The target is a T9SS C-terminal target domain-containing protein from Ignavibacteria.

Target sequence: MNSIFQWFEGGLAVDDENSFAVNDYKLSQNYPNPFNPVTVISYQVPVKGFITLKVYDIIGREVQTLVNEEKAAGKYEIHFDASSLSSGVYFYKILSENYSDIKKMVFLK

Starting binder: EEYEKNYFQKDDDLIINLKPFGERRKGIYKIFGYIYNKKTGDEKVLVVDFEIDSDDEEEIEKVVDEKEKEVVKELKKLLQ

Here is the predicted structure of the unmutated complex.
Amino acid sequence: MNSIFQWFEGGLAVDDENSFAVNDYKLSQNYPNPFNPVTVISYQVPVKGFITLKVYDIIGREVQTLVNEEKAAGKYEIHFDASSLSSGVYFYKILSENYSDIKKMVFLK
Amino acid sequence: EEYEKNYFQKDDDLIINLKPFGERRKGIYKIFGYIYNKKTGDEKVLVVDFEIDSDDEEEIEKVVDEKEKEVVKELKKLLQ
Repeated sequence: MNSIFQWFEGGLAVDDENSFAVNDYKLSQNYPNPFNPVTVISYQVPVKGFITLKVYDIIGREVQTLVNEEKAAGKYEIHFDASSLSSGVYFYKILSENYSDIKKMVFLK
Repeated sequence: EEYEKNYFQKDDDLIINLKPFGERRKGIYKIFGYIYNKKTGDEKVLVVDFEIDSDDEEEIEKVVDEKEKEVVKELKKLLQ
């Protein structure tokens, strides 16, 4: 809702939530952000399919796989614990056959 | 205010996803680029940093668009 300042290409991924649906894929911004050492990463899947969700460091090296399996349609939350990592910027990326998105998160120990 | 958009392209064989990050002003930007070949299962990631020396939003968008095209080309090369 306070997105009037963002680029509006993202309006397709939708907003608002209240679409009832798991009619669309979504990768949400983690919360809290910045975080220490645990954050929640949320995503949603509109149809059954294979999902990967991976974490990368600031130069793009894979540091952890959070999801690598078939998921039914639905909404999901993952608790990510970075206590073994260095403080810094990380990316997390979801991939399915028809959707991919990437978000940035900041770990501050 | 942070500059973000999601570039997603899919064809028969490839998924390409790029996400630029930065503030909507002069400064350092990053593009996280990802490519996946659906037939082979191969994937590559590329993160590039670049600087934009303008606070003009049209110029910022132009520079980001040009850089995204470069990243797509480089990602395709990395898969070969």

All structures and outcomes described here are computed predictions, not experimental measurements.

## Mutant 1: K10E

At first pass, K10E seems to hurt predicted binding severely. In the starting template, Lys10 on the binder's first strand hydrogen-bonds to target Asn98. The mutant cannot be placed on the target with confidence, so its contacts are unknown. Repulsion between the new carboxylate and nearby target Glu97 is a plausible cause. The template keeps Lys10.

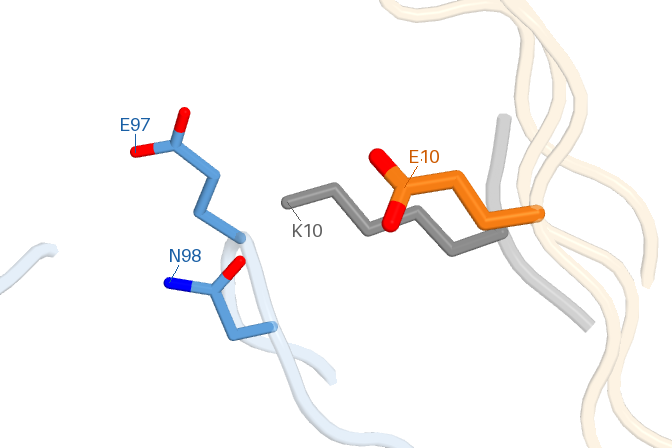
K10E laid onto the template's pose near Glu97 and Asn98, with the old side chain gray, the new one orange and target residues blue. The close-ups each come from a single predicted structure, whose polar contacts are dashed; the text follows the consensus of the predictions, so the two can differ.

## Mutant 2: Y34F

According to the model, Y34F likely enhances binding. On the binder's third strand, both rings rest against target Lys93 and Leu95, so the contacts alone do not explain the gain. Leucine and the hydrocarbon stem of lysine offer a nonpolar surface, where a hydroxyl may cost more to strip of water than it repays. Phe34 enters the template.

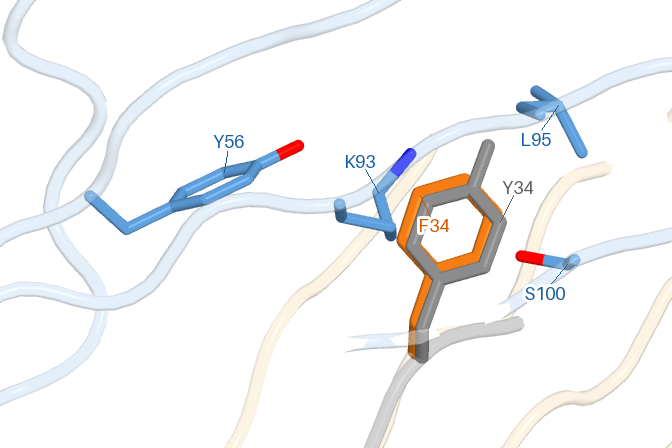
Y34F with target Tyr56, Lys93, Leu95 and Ser100.

## Mutant 3: K30Y

In the prediction, K30Y appears to compromise binding. Tyrosine lies against target Ile58, as the third-strand lysine does. Binder Val47 also reaches Ile58, while binder Asn6 loses touch with target Asp101. These small changes give no clear reason for the decline, and Lys30 stays.

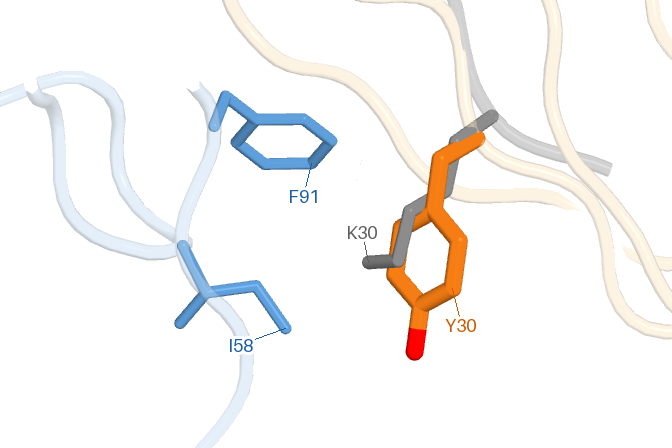
K30Y beside target Ile58 and Phe91.

## Mutant 4: K10R/N17Y

K10R/N17Y on this target is a probable major impairment, as modelled. Arg10 preserves the template lysine's hydrogen bonds to target Asn98 and the Glu97 backbone, but not its salt bridge with Glu97. On the second strand, Asn17 hydrogen-bonds to target Ser100 and the Asp101 backbone. Tyr17 trades these for a different bond to Asp101 and lies across Ser100, Asp101 and Ile102.

A compact amide may suit the edge of this target strand better than a bulky ring, although the two substitutions cannot be judged separately. Neither is kept.

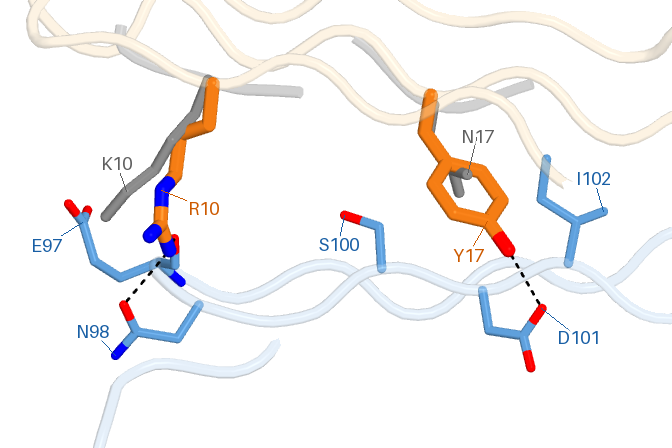
K10R/N17Y with target Glu97, Asn98, Ser100, Asp101 and Ile102.

## Mutant 5: K19E

A first look at K19E suggests much weaker predicted binding. Second-strand Lys19 forms a salt bridge with target Asp101, hydrogen-bonds to the Ile102 backbone and packs against that residue. Glu19 retains only the packing and brings a negative charge close to Asp101. Pairing with this aspartate seems to matter more than escaping the like charge of target Lys103. Lys19 remains.

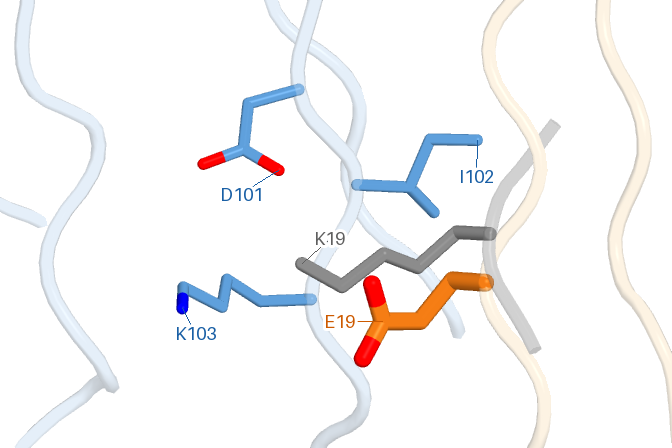
K19E near target Asp101, Ile102 and Lys103.

## Mutant 6: F21Y/F34R

By the model's account, F21Y/F34R likely diminishes binding sharply. In the template, second-strand Phe21 nestles among target Phe91, Ile102, Lys103 and Lys104, while Phe34 covers Lys93 and Leu95. The mutant yields no reliable arrangement on the target. Both substitutions add polarity to packing sites, and Arg34 could be repelled by Lys93, but either might be responsible. Both phenylalanines stay.

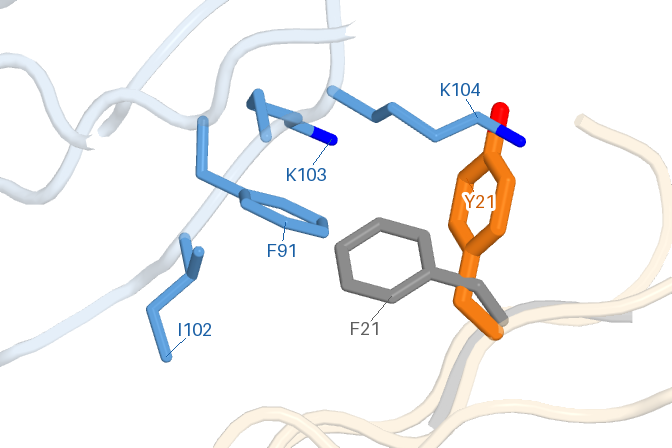
F21Y laid onto the template's pose among target Phe91, Ile102, Lys103 and Lys104.

## Mutant 7: F32Y

As computed, F32Y appears to compromise binding greatly. The third-strand ring still meets target Tyr56, Phe91 and Ile102, but the binder shifts on the target. Binder Glu2 gains a salt bridge with target Lys104, while binder Asn6 loses its hydrogen bond to the target's Ser100 backbone. This hydrophobic cluster probably accommodates an added hydroxyl poorly. The template retains Phe32.

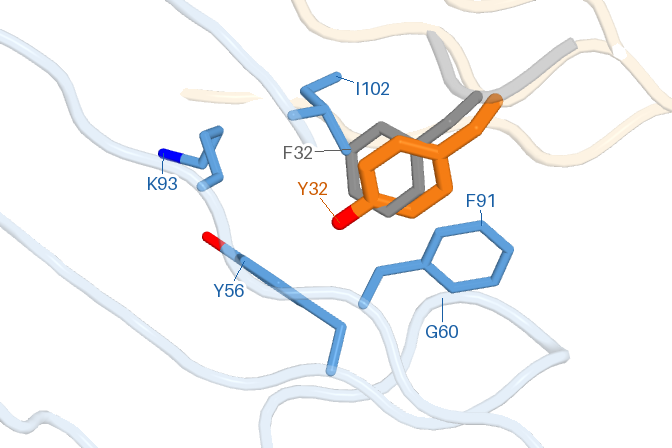
F32Y with target Tyr56, Gly60, Phe91, Lys93 and Ile102.

## Mutant 8: F21H/V47I

For F21H/V47I, the prediction is a probable large impairment. His21 holds on to target Phe91 and Lys104 but loses the phenylalanine's contacts with Ile102 and Lys103. On the fourth strand, Ile47 stays against target Ile59 but touches Gly60 instead of Phe91. The smaller, more polar histidine may cover its site poorly, though the bulkier isoleucine could also contribute. The pair is discarded.

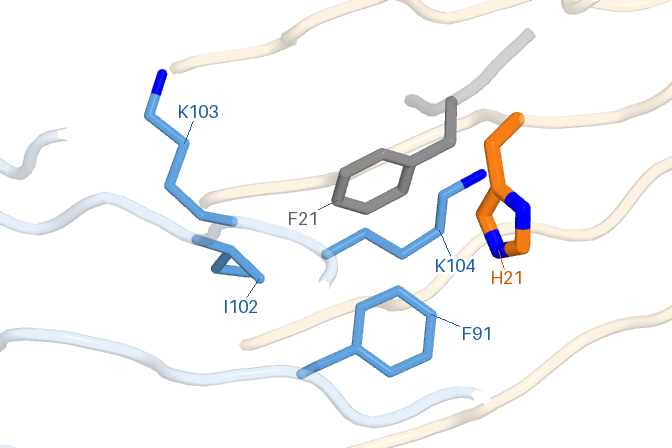
F21H among target Phe91, Ile102, Lys103 and Lys104.

## Mutant 9: K10N

At first pass, K10N seems to help predicted binding. Asn10 simply rests against target Asn98, giving up the lysine's hydrogen bonds and its salt bridge with Glu97. Elsewhere, binder Lys38 hydrogen-bonds to the Glu97 backbone, Ile15 reaches Asn98, and Glu43 pairs with target Lys93.

Positive charge at position 10 is thus dispensable, and a short neutral side chain may let neighboring residues settle around this target loop. The Asn6 bond to Ser100 disappears here too, so its loss need not be harmful. Asn10 joins the template.

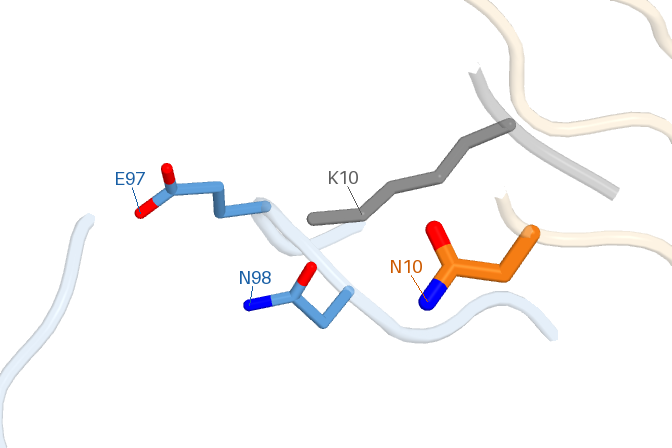
K10N beside target Glu97 and Asn98.

## Mutant 10: V72I

According to the model, V72I likely has no effect on binding. Position 72 lies in the binder's helix, where neither side chain makes lasting contact with the target. The template keeps Val72.

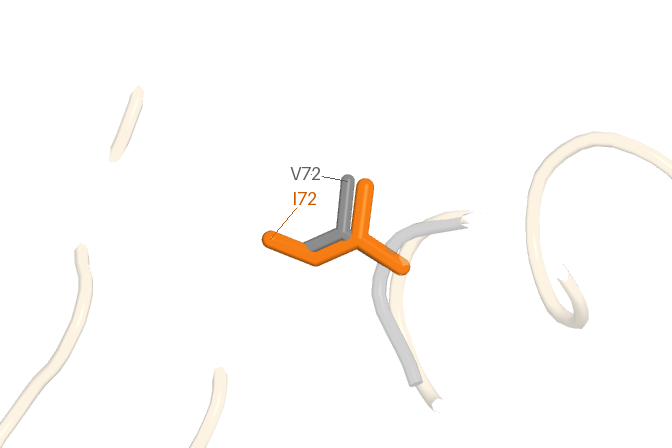
V72I, with no target residue close enough to be drawn.

## Mutant 11: I15M/P20A

In the prediction, I15M/P20A appears to boost binding. Second-strand Ile15 touches target Asn98, whereas the longer, flexible Met15 spreads across Leu95, Asn98 and Tyr99. The contacts of binder Asn10 with Asn98, Lys38 with Glu97 and Glu43 with Lys93 fall away.

Neither residue at position 20 engages the target steadily, but replacing proline restores a backbone NH and may regularize the strand. Better packing, better strand geometry or both could account for the gain. Both substitutions enter the template.

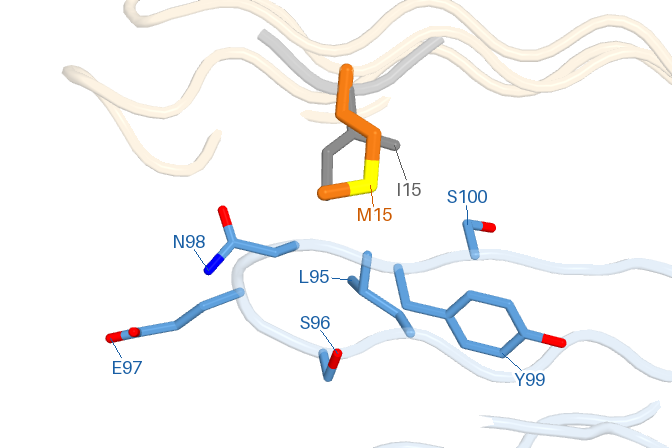
I15M with target Leu95, Ser96, Glu97, Asn98, Tyr99 and Ser100.

## Mutant 12: V45I

V45I on this target is a probable wash, as modelled. Either fourth-strand side chain sits against target Tyr56 and Gly60, so the extra carbon finds no new partner. The salt bridge between binder Glu43 and target Lys54 lapses without evident cost. Val45 stays.

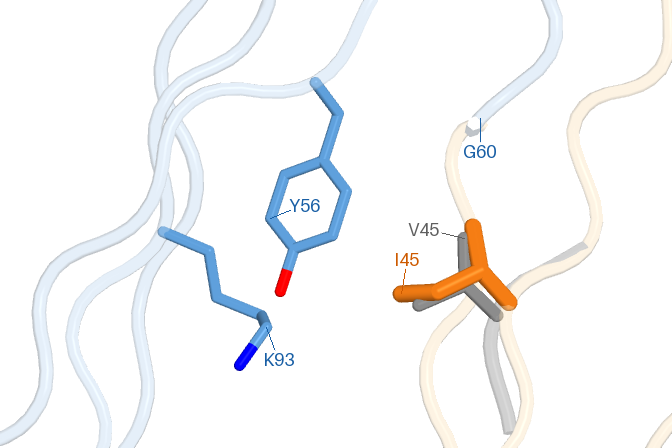
V45I near target Tyr56, Gly60 and Lys93.

## Mutant 13: K30Y/Y36R

A first look at K30Y/Y36R suggests little change in predicted binding. Lys30 now touches target Ile58 and Phe91, while Tyr30 keeps Phe91 and exchanges Ile58 for Lys104. At third-strand position 36, tyrosine and arginine alike only graze target Leu95. Nearby packing grows, but binder Met15 loses target Tyr99 and the Glu43 bridge to Lys54 opens. These changes may offset one another, and the template is unchanged.

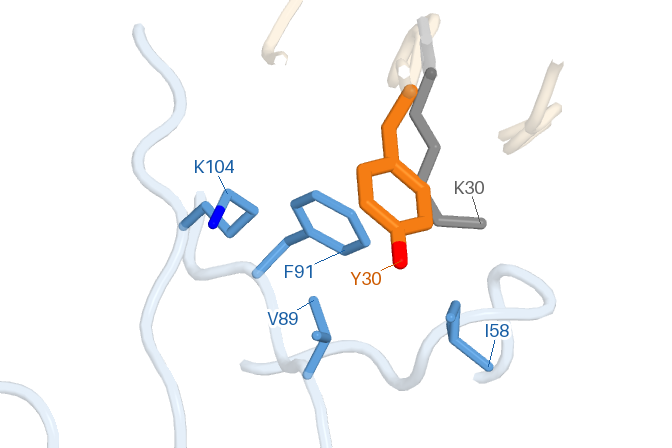
K30Y with target Ile58, Val89, Phe91 and Lys104.

## Mutant 14: V45I/E68R

By the model's account, V45I/E68R likely diminishes binding. Ile45 again preserves the contacts with target Tyr56 and Gly60, and helical position 68 has no stable target partner before or after. Since V45I alone is neutral in this template, suspicion falls on E68R or the combination. The charge reversal might unsettle the binder itself, but the interface contacts offer no explanation. Neither substitution is kept.

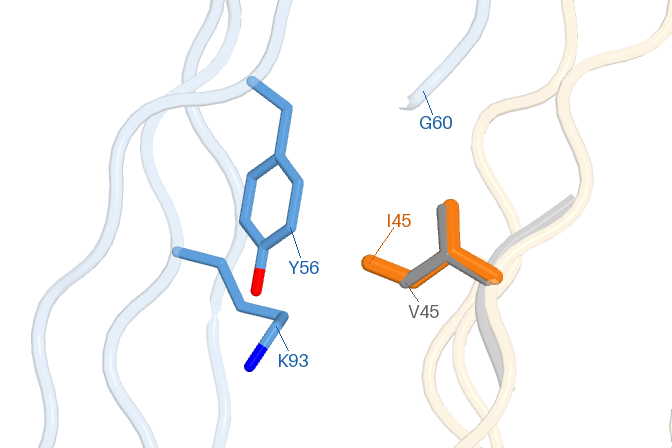
V45I beside target Tyr56, Gly60 and Lys93.

## Mutant 15: K30Y

As computed on the current template, K30Y appears to be neutral. Tyr30 retains the lysine's contacts with target Ile58 and Phe91 and adds Lys104, while binder Met15 again loses target Tyr99. The same substitution is unfavorable in mutant 3, so its effect seems to depend on the surrounding sequence. In neither setting does the ring help, and Lys30 remains.

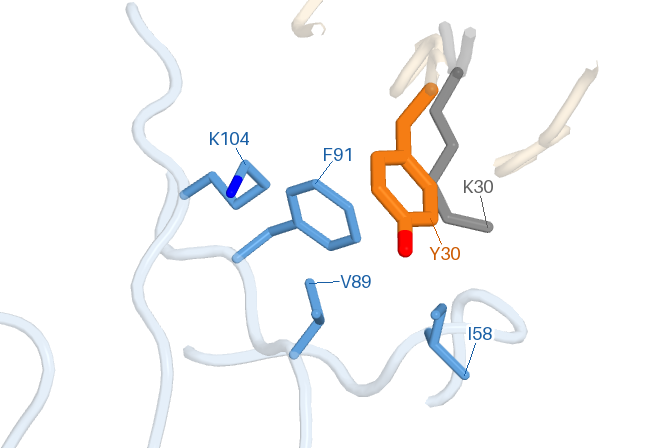
K30Y among target Ile58, Val89, Phe91 and Lys104.

## Mutant 16: R24I/D49E

For R24I/D49E, the prediction is a probable wash. Position 24 lies in a binder loop and position 49 on the fourth strand. Neither engages the target consistently before or after substitution, which fits the unchanged outcome. The template stands.

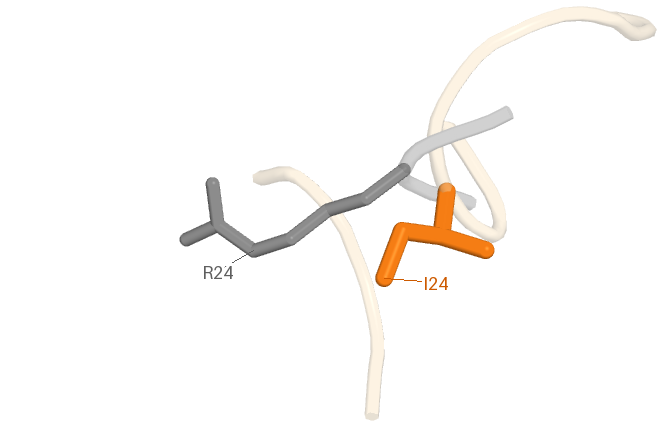
R24I, with no target residue near enough to be drawn.

## What the target asks of a binder

The best design is mutant 11, which carries K10N/I15M/P20A/Y34F. It has a confidently modelled interface and is predicted to bind far better than the starting binder.

Final sequence: EEYEKNYFQNDDDLMINLKAFGERRKGIYKIFGFIYNKKTGDEKVLVVDFEIDSDDEEEIEKVVDEKEKEVVKELKKLLQ

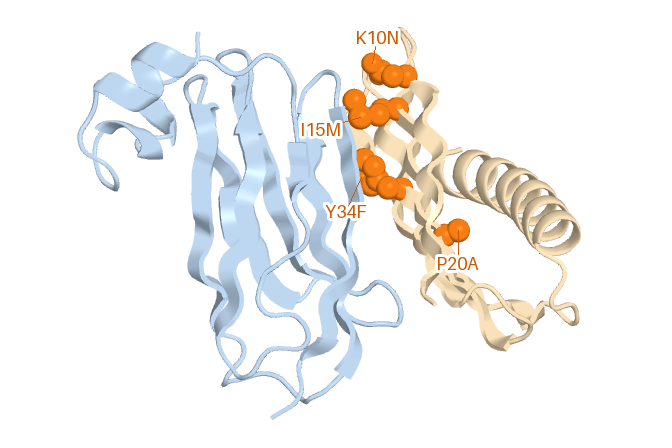
The final complex, with the target pale blue, the binder pale orange and the side chains that differ from the start as orange spheres.

The predictions favor a sheet that presents nonpolar side chains to the target's strands. Phe32 meets target Tyr56, Phe91 and Ile102, Phe34 covers Lys93 and Leu95, and Phe21 lies against Phe91 and Lys104. Phenylalanine is preferred over tyrosine at 32 and 34, while the evidence at 21 comes only from double mutants. Binder Phe8 and Met15 cover the target stretch from Leu95 to Ser100, with Met15 favored in company with Ala20. Small aliphatic residues at 45 and 47 suffice against target Tyr56, Ile59 and Gly60.

The favored polar residues are an amide at 17 for target Ser100 and the Asp101 backbone, a lysine at 19 for Asp101 and the Ile102 backbone, and a short neutral residue at 10. The models argue against acidic residues at 10 or 19 and against added polarity in the aromatic cluster. They offer no reward for extra bulk at 30 or 45.